The target is a type II toxin-antitoxin system RelE/ParE family toxin from Alphaproteobacteria.

Target sequence: MTRALKFRPAARRNVKRLAVFLGEAPESIADALIRKLENETDRLRRTPFIGRPLRDTPLREWITRYGRSAYVIRYTVSDKAVTIVRLWHGKENRPR

Starting minibinder: QEWNLTTEEIDELNRLSRAAVKEEFPEYKGLNASARKEKDSYVVTVHLFNDDIDPDEVYEDDILKTVRVRVDAKTGEASIIETRNIQ

Computed backbone of the complex, before any changes:
Amino acid sequence: MTRALKFRPAARRNVKRLAVFLGEAPESIADALIRKLENETDRLRRTPFIGRPLRDTPLREWITRYGRSAYVIRYTVSDKAVTIVRLWHGKENRPR
Amino acid sequence: QEWNLTTEEIDELNRLSRAAVKEEFPEYKGLNASARKEKDSYVVTVHLFNDDIDPDEVYEDDILKTVRVRVDAKTGEASIIETRNIQ
């Protein structure tokens, strides 16, 4: 049975912040990034164990590249869902 | 990488490890974090939290114990080999 994809409130806020940040970039670049992140989170839904586990936590991280930047997806895996906990640009301070 | 297992194979390891944990610690739920291969077995790490927490809403601060489970690669027999309480 295929897992659901869920976003925690913090992850939804991360996406909004990225969209605002990219609003000063050409719109075609922002759209492509959003589509890339949607594809990557859907990929995690199907193959959730490709991200590396974070020591001493139930969290995993998957790092994807778009252009010259890295984007980090932090998530958990249960039997029923892949839950996106946080998303950020590689040049941002990493949350704990 | 977690040693080239398919998602289905990892899911089975996780199921077996959580069953062993549930038998020992029925008051907790678990999320599997990682596994490593040891010759003829796998050692699976499971993070435990209170049974009343939705696994999809767990935070790092909710983790109360970490358990390691050895799962025999041939038989699927699982046993707890380590328990660590989190402060």

Nothing here is measured: all structures and effects on binding are computed predictions.

## Variant 1

The binder mutations Arg18Lys, Ser34Met and Pro55Thr sharply reduce predicted binding. In the starting design, Arg18 in the binder's first helix forms a salt bridge with target Asp79, Ser34 rests against target Pro53, and Pro55 grazes target Ser78. The variant cannot be placed reliably on the target, so its contacts are unknown and no single mutation can be blamed.

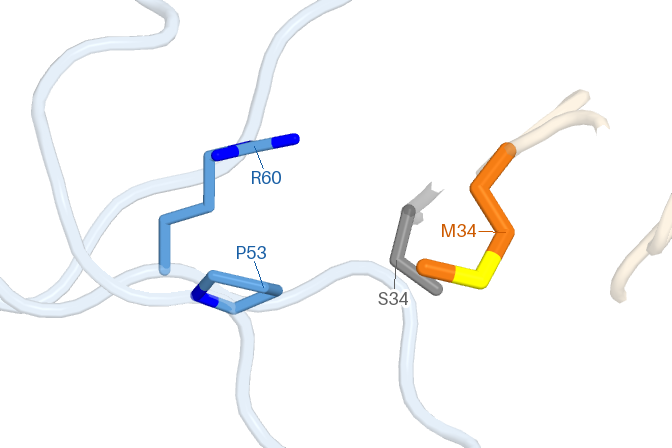
Ser34Met near target Pro53 and Arg60, with the old side chain gray, the new one orange and target residues blue. Each close-up shows one of several predicted models, with close polar atoms joined by dashes; some don't hold up in repeat predictions, and the text doesn't count them.

## Variant 2

With Thr7His, Ala33Met, Asp56Thr and Ile63Phe, the design is expected to be a much weaker binder than the start. Originally, binder Thr7, Ala33 and Ile63 meet target Phe49, Arg60 and Pro58, respectively. The binder's loop residue Asp56 pairs with target Lys6 and hydrogen-bonds to target Ser78 and Arg8. Neutral threonine cannot keep the salt bridge to Lys6, a plausible cost, though no dependable complex emerges to confirm it.

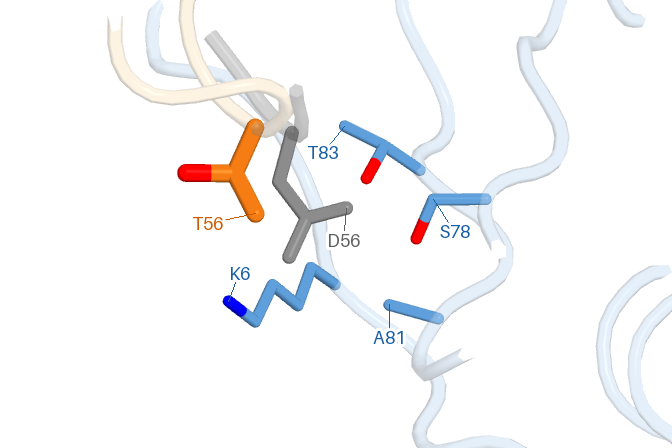
Asp56Thr overlaid on the earlier pose, with target Lys6, Ser78, Ala81 and Thr83.

## Variant 3

Ile10Leu alone sends computed binding far down. Ile10, in the binder's first helix, lies against target Phe49; with leucine, the binding mode becomes uncertain. The two side chains are equal in size and both hydrophobic, differing in where they branch. The contacts do not explain so large a drop.

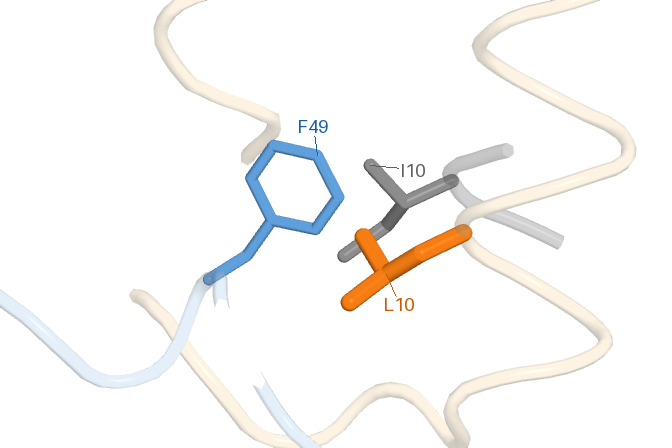
Ile10Leu beside target Phe49.

## Variant 4

Glu77Ala is inferior to the starting design by the score. Binder Glu77 sits in the fourth strand and has no lasting contact with the target, yet the variant lacks a trustworthy placement. The interface offers no explanation.

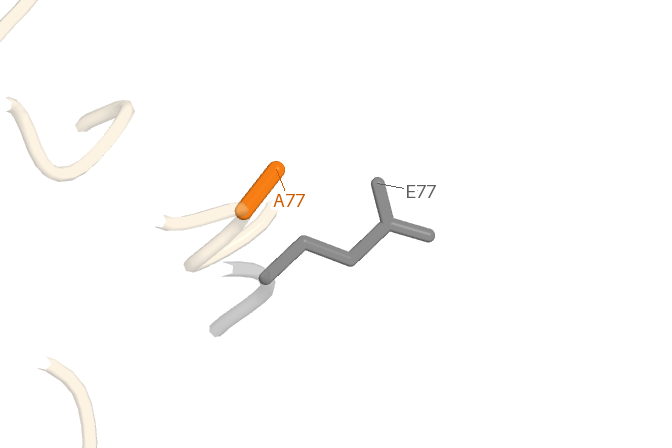
Glu77Ala, with no target residue near enough to draw.

## Variant 5

Combining Arg18Met, Leu31His, Asp56Glu and Tyr59Phe greatly reduces predicted binding, and the complex is poorly defined. Methionine cannot replace Arg18's salt bridge to target Asp79, and histidine adds polarity where Leu31 lay against target Pro58 and Ser78. The other changes are milder, keeping an acid for target Lys6 and an aromatic ring for target Arg8, but any of the four could contribute.

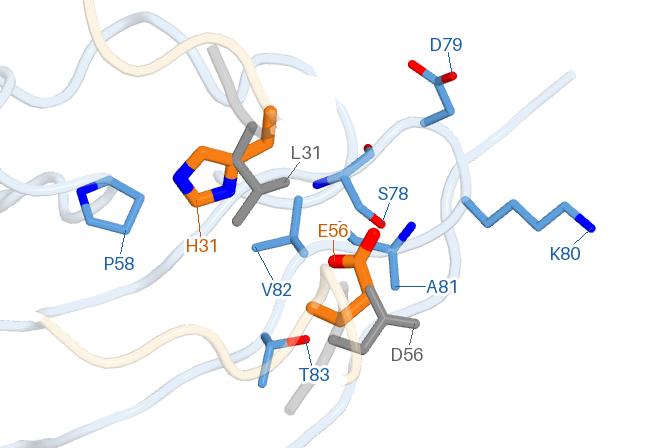
Asp56Glu and Leu31His superimposed on the earlier pose, with target residues including Pro58, Ser78 and Thr83.

## Variant 6

The variant carrying Glu2Lys, Ala33Val, Glu57Arg and Tyr59Phe is far inferior by the score. Binder Glu2 forms a salt bridge with target Arg60 in the starting design, and Glu57 brushes target Arg8. Reversing both charges may repel these arginines, although without a credible new structure this remains an inference.

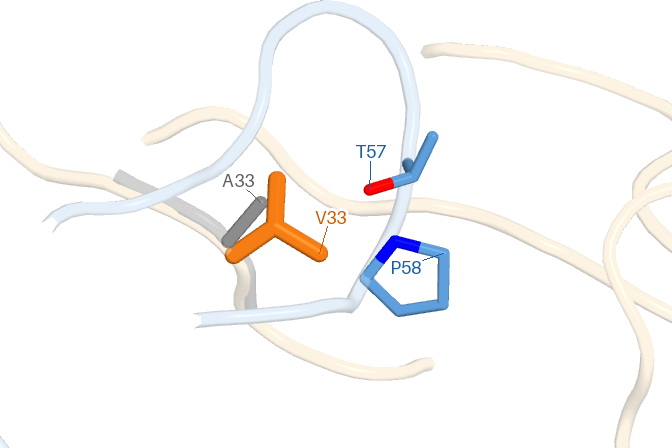
Ala33Val laid onto the earlier pose, near target Thr57 and Pro58.

## Variant 7

After Glu2Leu, Leu31Gln and His47Asp, computed binding goes down steeply, and no clear binding mode remains. His47, in the binder's second strand, originally covers target Asp56, Thr57 and Pro58 and hydrogen-bonds to the Thr57 backbone. An aspartate here could repel target Asp56. The other mutations remove the partner charge for target Arg60 and a hydrophobic side chain beside Pro58.

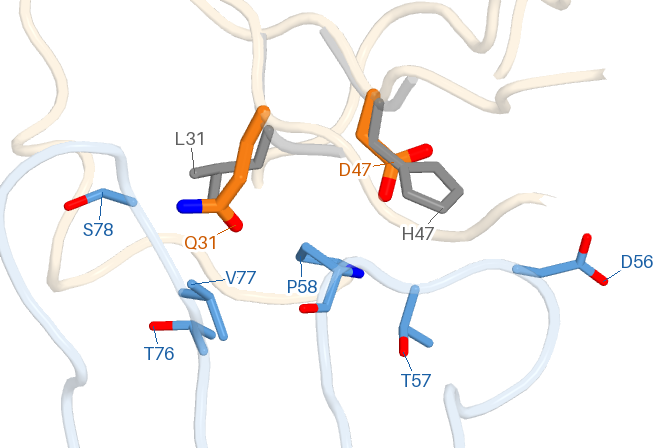
Leu31Gln and His47Asp on the earlier pose, with target residues including Asp56, Thr57, Pro58 and Ser78.

## Variant 8

Arg18Phe, Ala33Arg and Tyr59Arg are expected to make a far weaker binder. Phenylalanine cannot pair with target Asp79. Both new arginines occupy positions that meet target arginines: Ala33 bonds through its backbone to Arg60, and Tyr59 leans on Arg8. Crowding or repulsion seems plausible, but the new arrangement is too uncertain to tell.

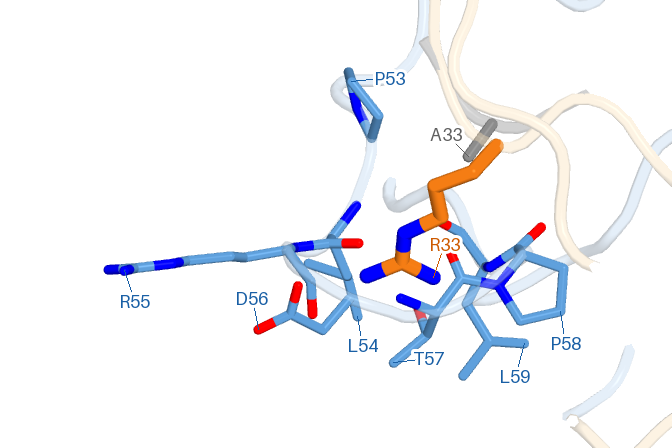
Ala33Arg overlaid on the earlier pose, along target Pro53 through Leu59.

## Variant 9

With Thr7Ile, Asn14Phe, Glu57Tyr and Ile63Met, predicted binding is heavily reduced. In the starting helix, Thr7 contacts target Phe49 and Asn14 just reaches it, while the binder's loop residues Glu57 and Ile63 lie by target Arg8 and Pro58. Extra hydrophobic surface might seem suited to Phe49, yet this combination yields no convincing complex.

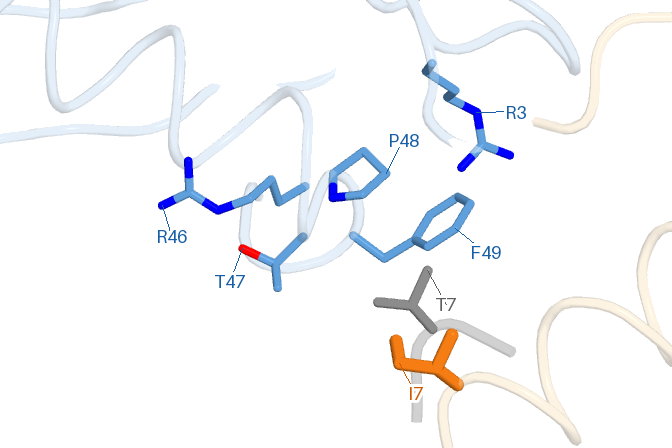
Thr7Ile on the earlier pose, with target Arg3 and Arg46 through Phe49.

## Variant 10

Ala33Glu, His47Ser and Ile63Val together are far inferior by the score, so the start remains the best design so far. Binder His47 and Ile63 both touch target Pro58, and serine and valine may cover it less well. Glutamate also adds bulk and charge where the binder's backbone meets target Arg60. The variant's placement is unreliable, and these effects cannot be separated.

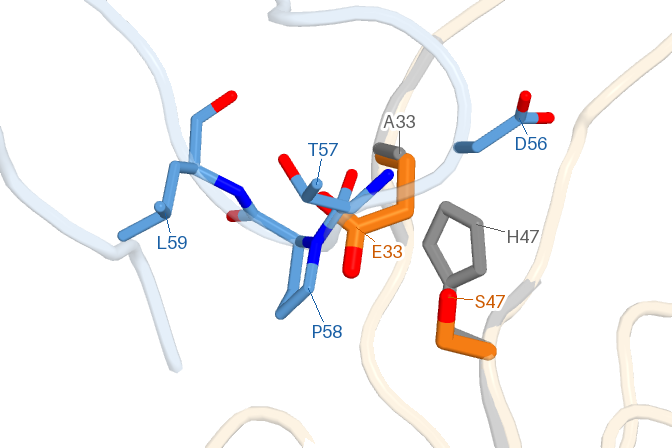
Ala33Glu and His47Ser superimposed on the earlier pose, with target Asp56 through Leu59.

## Variant 11

Glu57Asp improves predicted binding and is carried forward. Binder Glu57 only skims target Arg8, whereas Asp57 forms a salt bridge with it. The charge is the same, so the shorter side chain probably positions its carboxylate better.

Neighboring binder Asp56 also adjusts: it gains contact with target Ala81, and its backbone hydrogen bond moves from target Arg8 to Thr83. Removing one methylene group can thus alter contacts beyond the mutated residue.

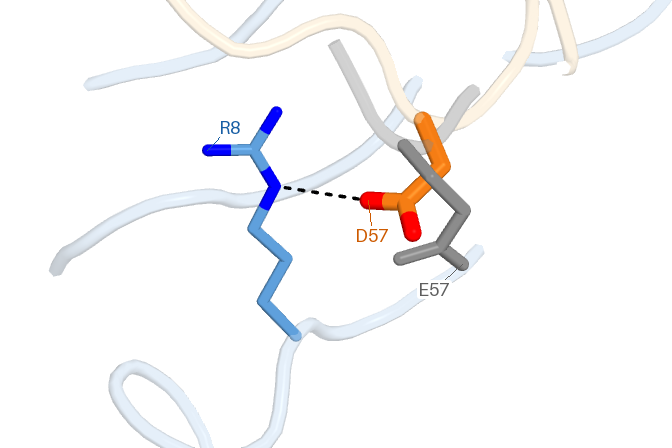
Glu57Asp beside target Arg8.

## Variant 12

Adding His47Phe, Asp56Trp and Tyr59Asp drives computed binding far below that of the best design so far. Binder Asp56 engages target Lys6, Ser78, Ala81 and Thr83, and a bulky, neutral tryptophan probably suits that site poorly. Phenylalanine also lacks the ring nitrogens that let His47 hydrogen-bond to target Thr57, and aspartate removes the ring resting on target Arg8. No reliable structure shows which matters most.

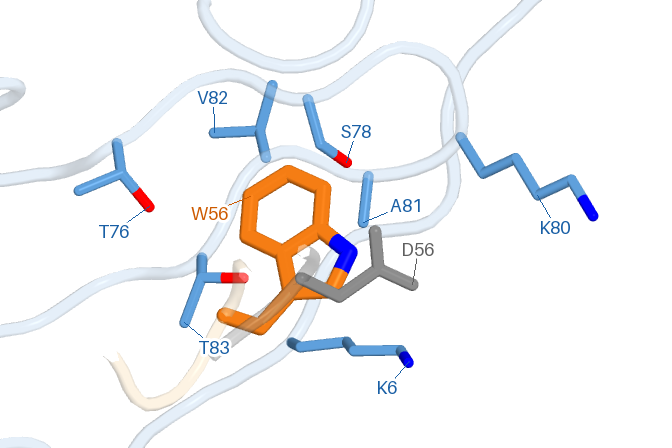
Asp56Trp laid onto the earlier pose, with target residues including Lys6, Ser78, Ala81 and Thr83.

## Variant 13

Thr7Ser, Asp11Asn and Asp57Leu leave a design that is expected to be a much weaker binder, with no settled position on the target. Binder Asp11 and Asp57 pair with target Arg3 and Arg8, and losing both charges is a likely cost. Serine also trims a methyl group from the residue lying against target Pro48 and Phe49.

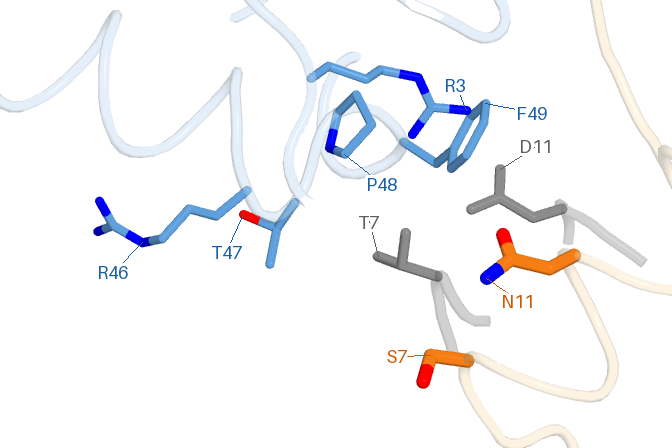
Thr7Ser and Asp11Asn on the earlier pose, with target Arg3 and Arg46 through Phe49.

## Variant 14

For Arg18Gln, Asn32Leu and Glu60Asp, predicted binding is greatly reduced. Glutamine gives up the charge that pairs with target Asp79, and aspartate may fall short of target Thr57 and Leu59, which Glu60 reaches. Binder Asn32 had only marginal contact with target Val77. The new contacts cannot be read with confidence.

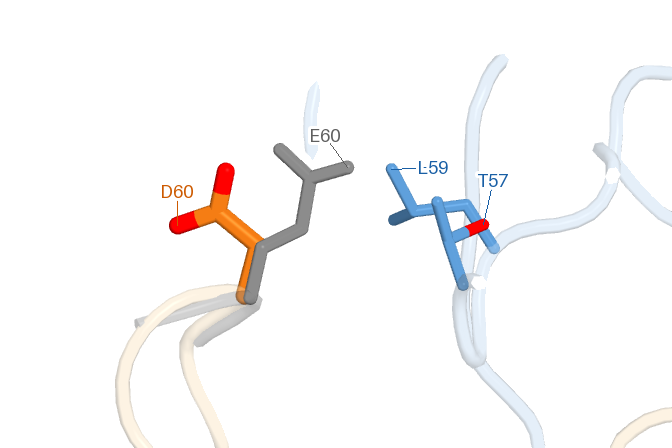
Glu60Asp overlaid on the earlier pose, near target Thr57 and Leu59.

## Variant 15

The combination of His47Val, Tyr59Glu and Thr66Val is superior by the score, and all three join Asp57 in the best design so far. Binder Val47 still lies against target Thr57 and Pro58, though histidine's hydrogen bond and its contact with target Asp56 are gone. Val66, in the third strand, now touches that aspartate, whereas Thr66 had no steady contact. Binder Arg68 gains a salt bridge to the same aspartate, and binder Val58 reaches target Pro58.

Valine favors strands and may give this patch a snugger surface, although no mutation is isolated here. There are trade-offs: Glu59 hardly reaches target Arg8, where tyrosine rested, and binder Asp57 loses its salt bridge. Binder Asp56 leaves target Ala81 and Thr83 and regains its backbone bond to Arg8.

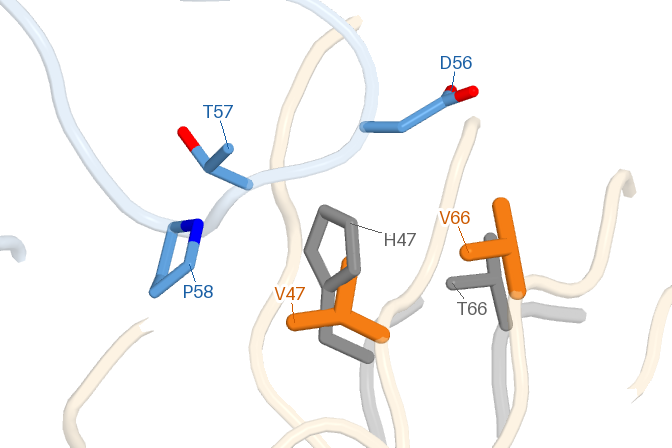
His47Val and Thr66Val with target Asp56, Thr57 and Pro58.

## Variant 16

With Gln1Asn, Ile10Leu, Asn32Gly and Arg84Lys, computed binding goes up, and all four are kept. Binder Leu10 retains the contact with target Phe49, and Lys84 retains the salt bridge to target Asp56. Asn1 loses glutamine's faint touch on target Thr47 and Ile50, while position 32 has no steady contact before or after.

Elsewhere, binder Asp56 returns to target Ala81 and Thr83, Asp57 takes over the backbone bond to target Arg8, and Leu31 leaves target Pro58. These shifts do not reveal which mutation helps. Ile10Leu was very costly alone in variant 3, so its effect appears to depend on the surrounding sequence.

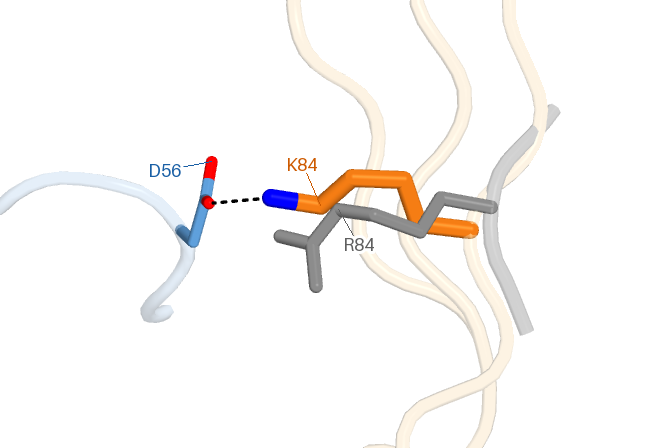
Arg84Lys beside target Asp56.

## What this target wants

Variant 16 is the best overall, with a confidently modelled interface, and is expected to be a much stronger binder than the start. It carries Gln1Asn, Ile10Leu, Asn32Gly, His47Val, Glu57Asp, Tyr59Glu, Thr66Val and Arg84Lys.

Final sequence: NEWNLTTEELDELNRLSRAAVKEEFPEYKGLGASARKEKDSYVVTVVLFNDDIDPDDVEEDDILKVVRVRVDAKTGEASIIETKNIQ

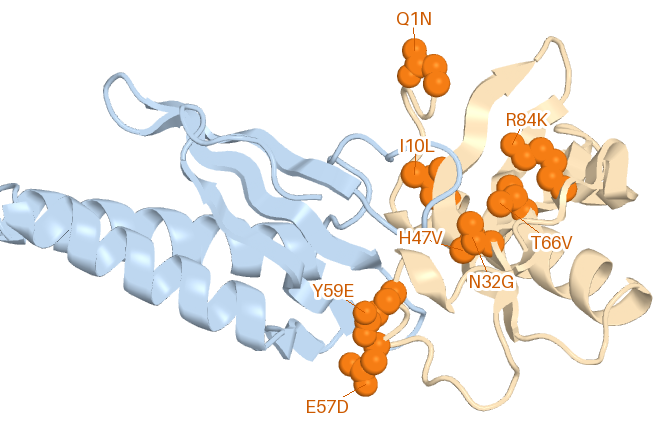
The whole final complex, with the target pale blue, the binder pale orange and side chains that differ from the start as orange spheres.

The predictions favor complementary charges. Acids at binder positions 2, 11 and 56 meet target Arg60, Arg3 and Lys6. Binder Arg18 meets target Asp79, and basic residues at 68 and 84 share target Asp56. At position 57, near target Arg8, aspartate in place of glutamate is the only gain traced to one mutation, although its salt bridge gives way to a backbone bond in the final design.

They also favor aliphatic side chains on the target's nonpolar spots: binder Val47, Val58 and Ile63 around Pro58, with Val66 nearby, and Leu10 alongside Thr7 on Phe49. Small residues persist at binder positions 33 and 34, against target Arg60 and Pro53.

The predictions argue against removing or reversing the paired charges, replacing binder Asp56, or enlarging Ala33. Those changes appear only in combinations, so each warning is tentative.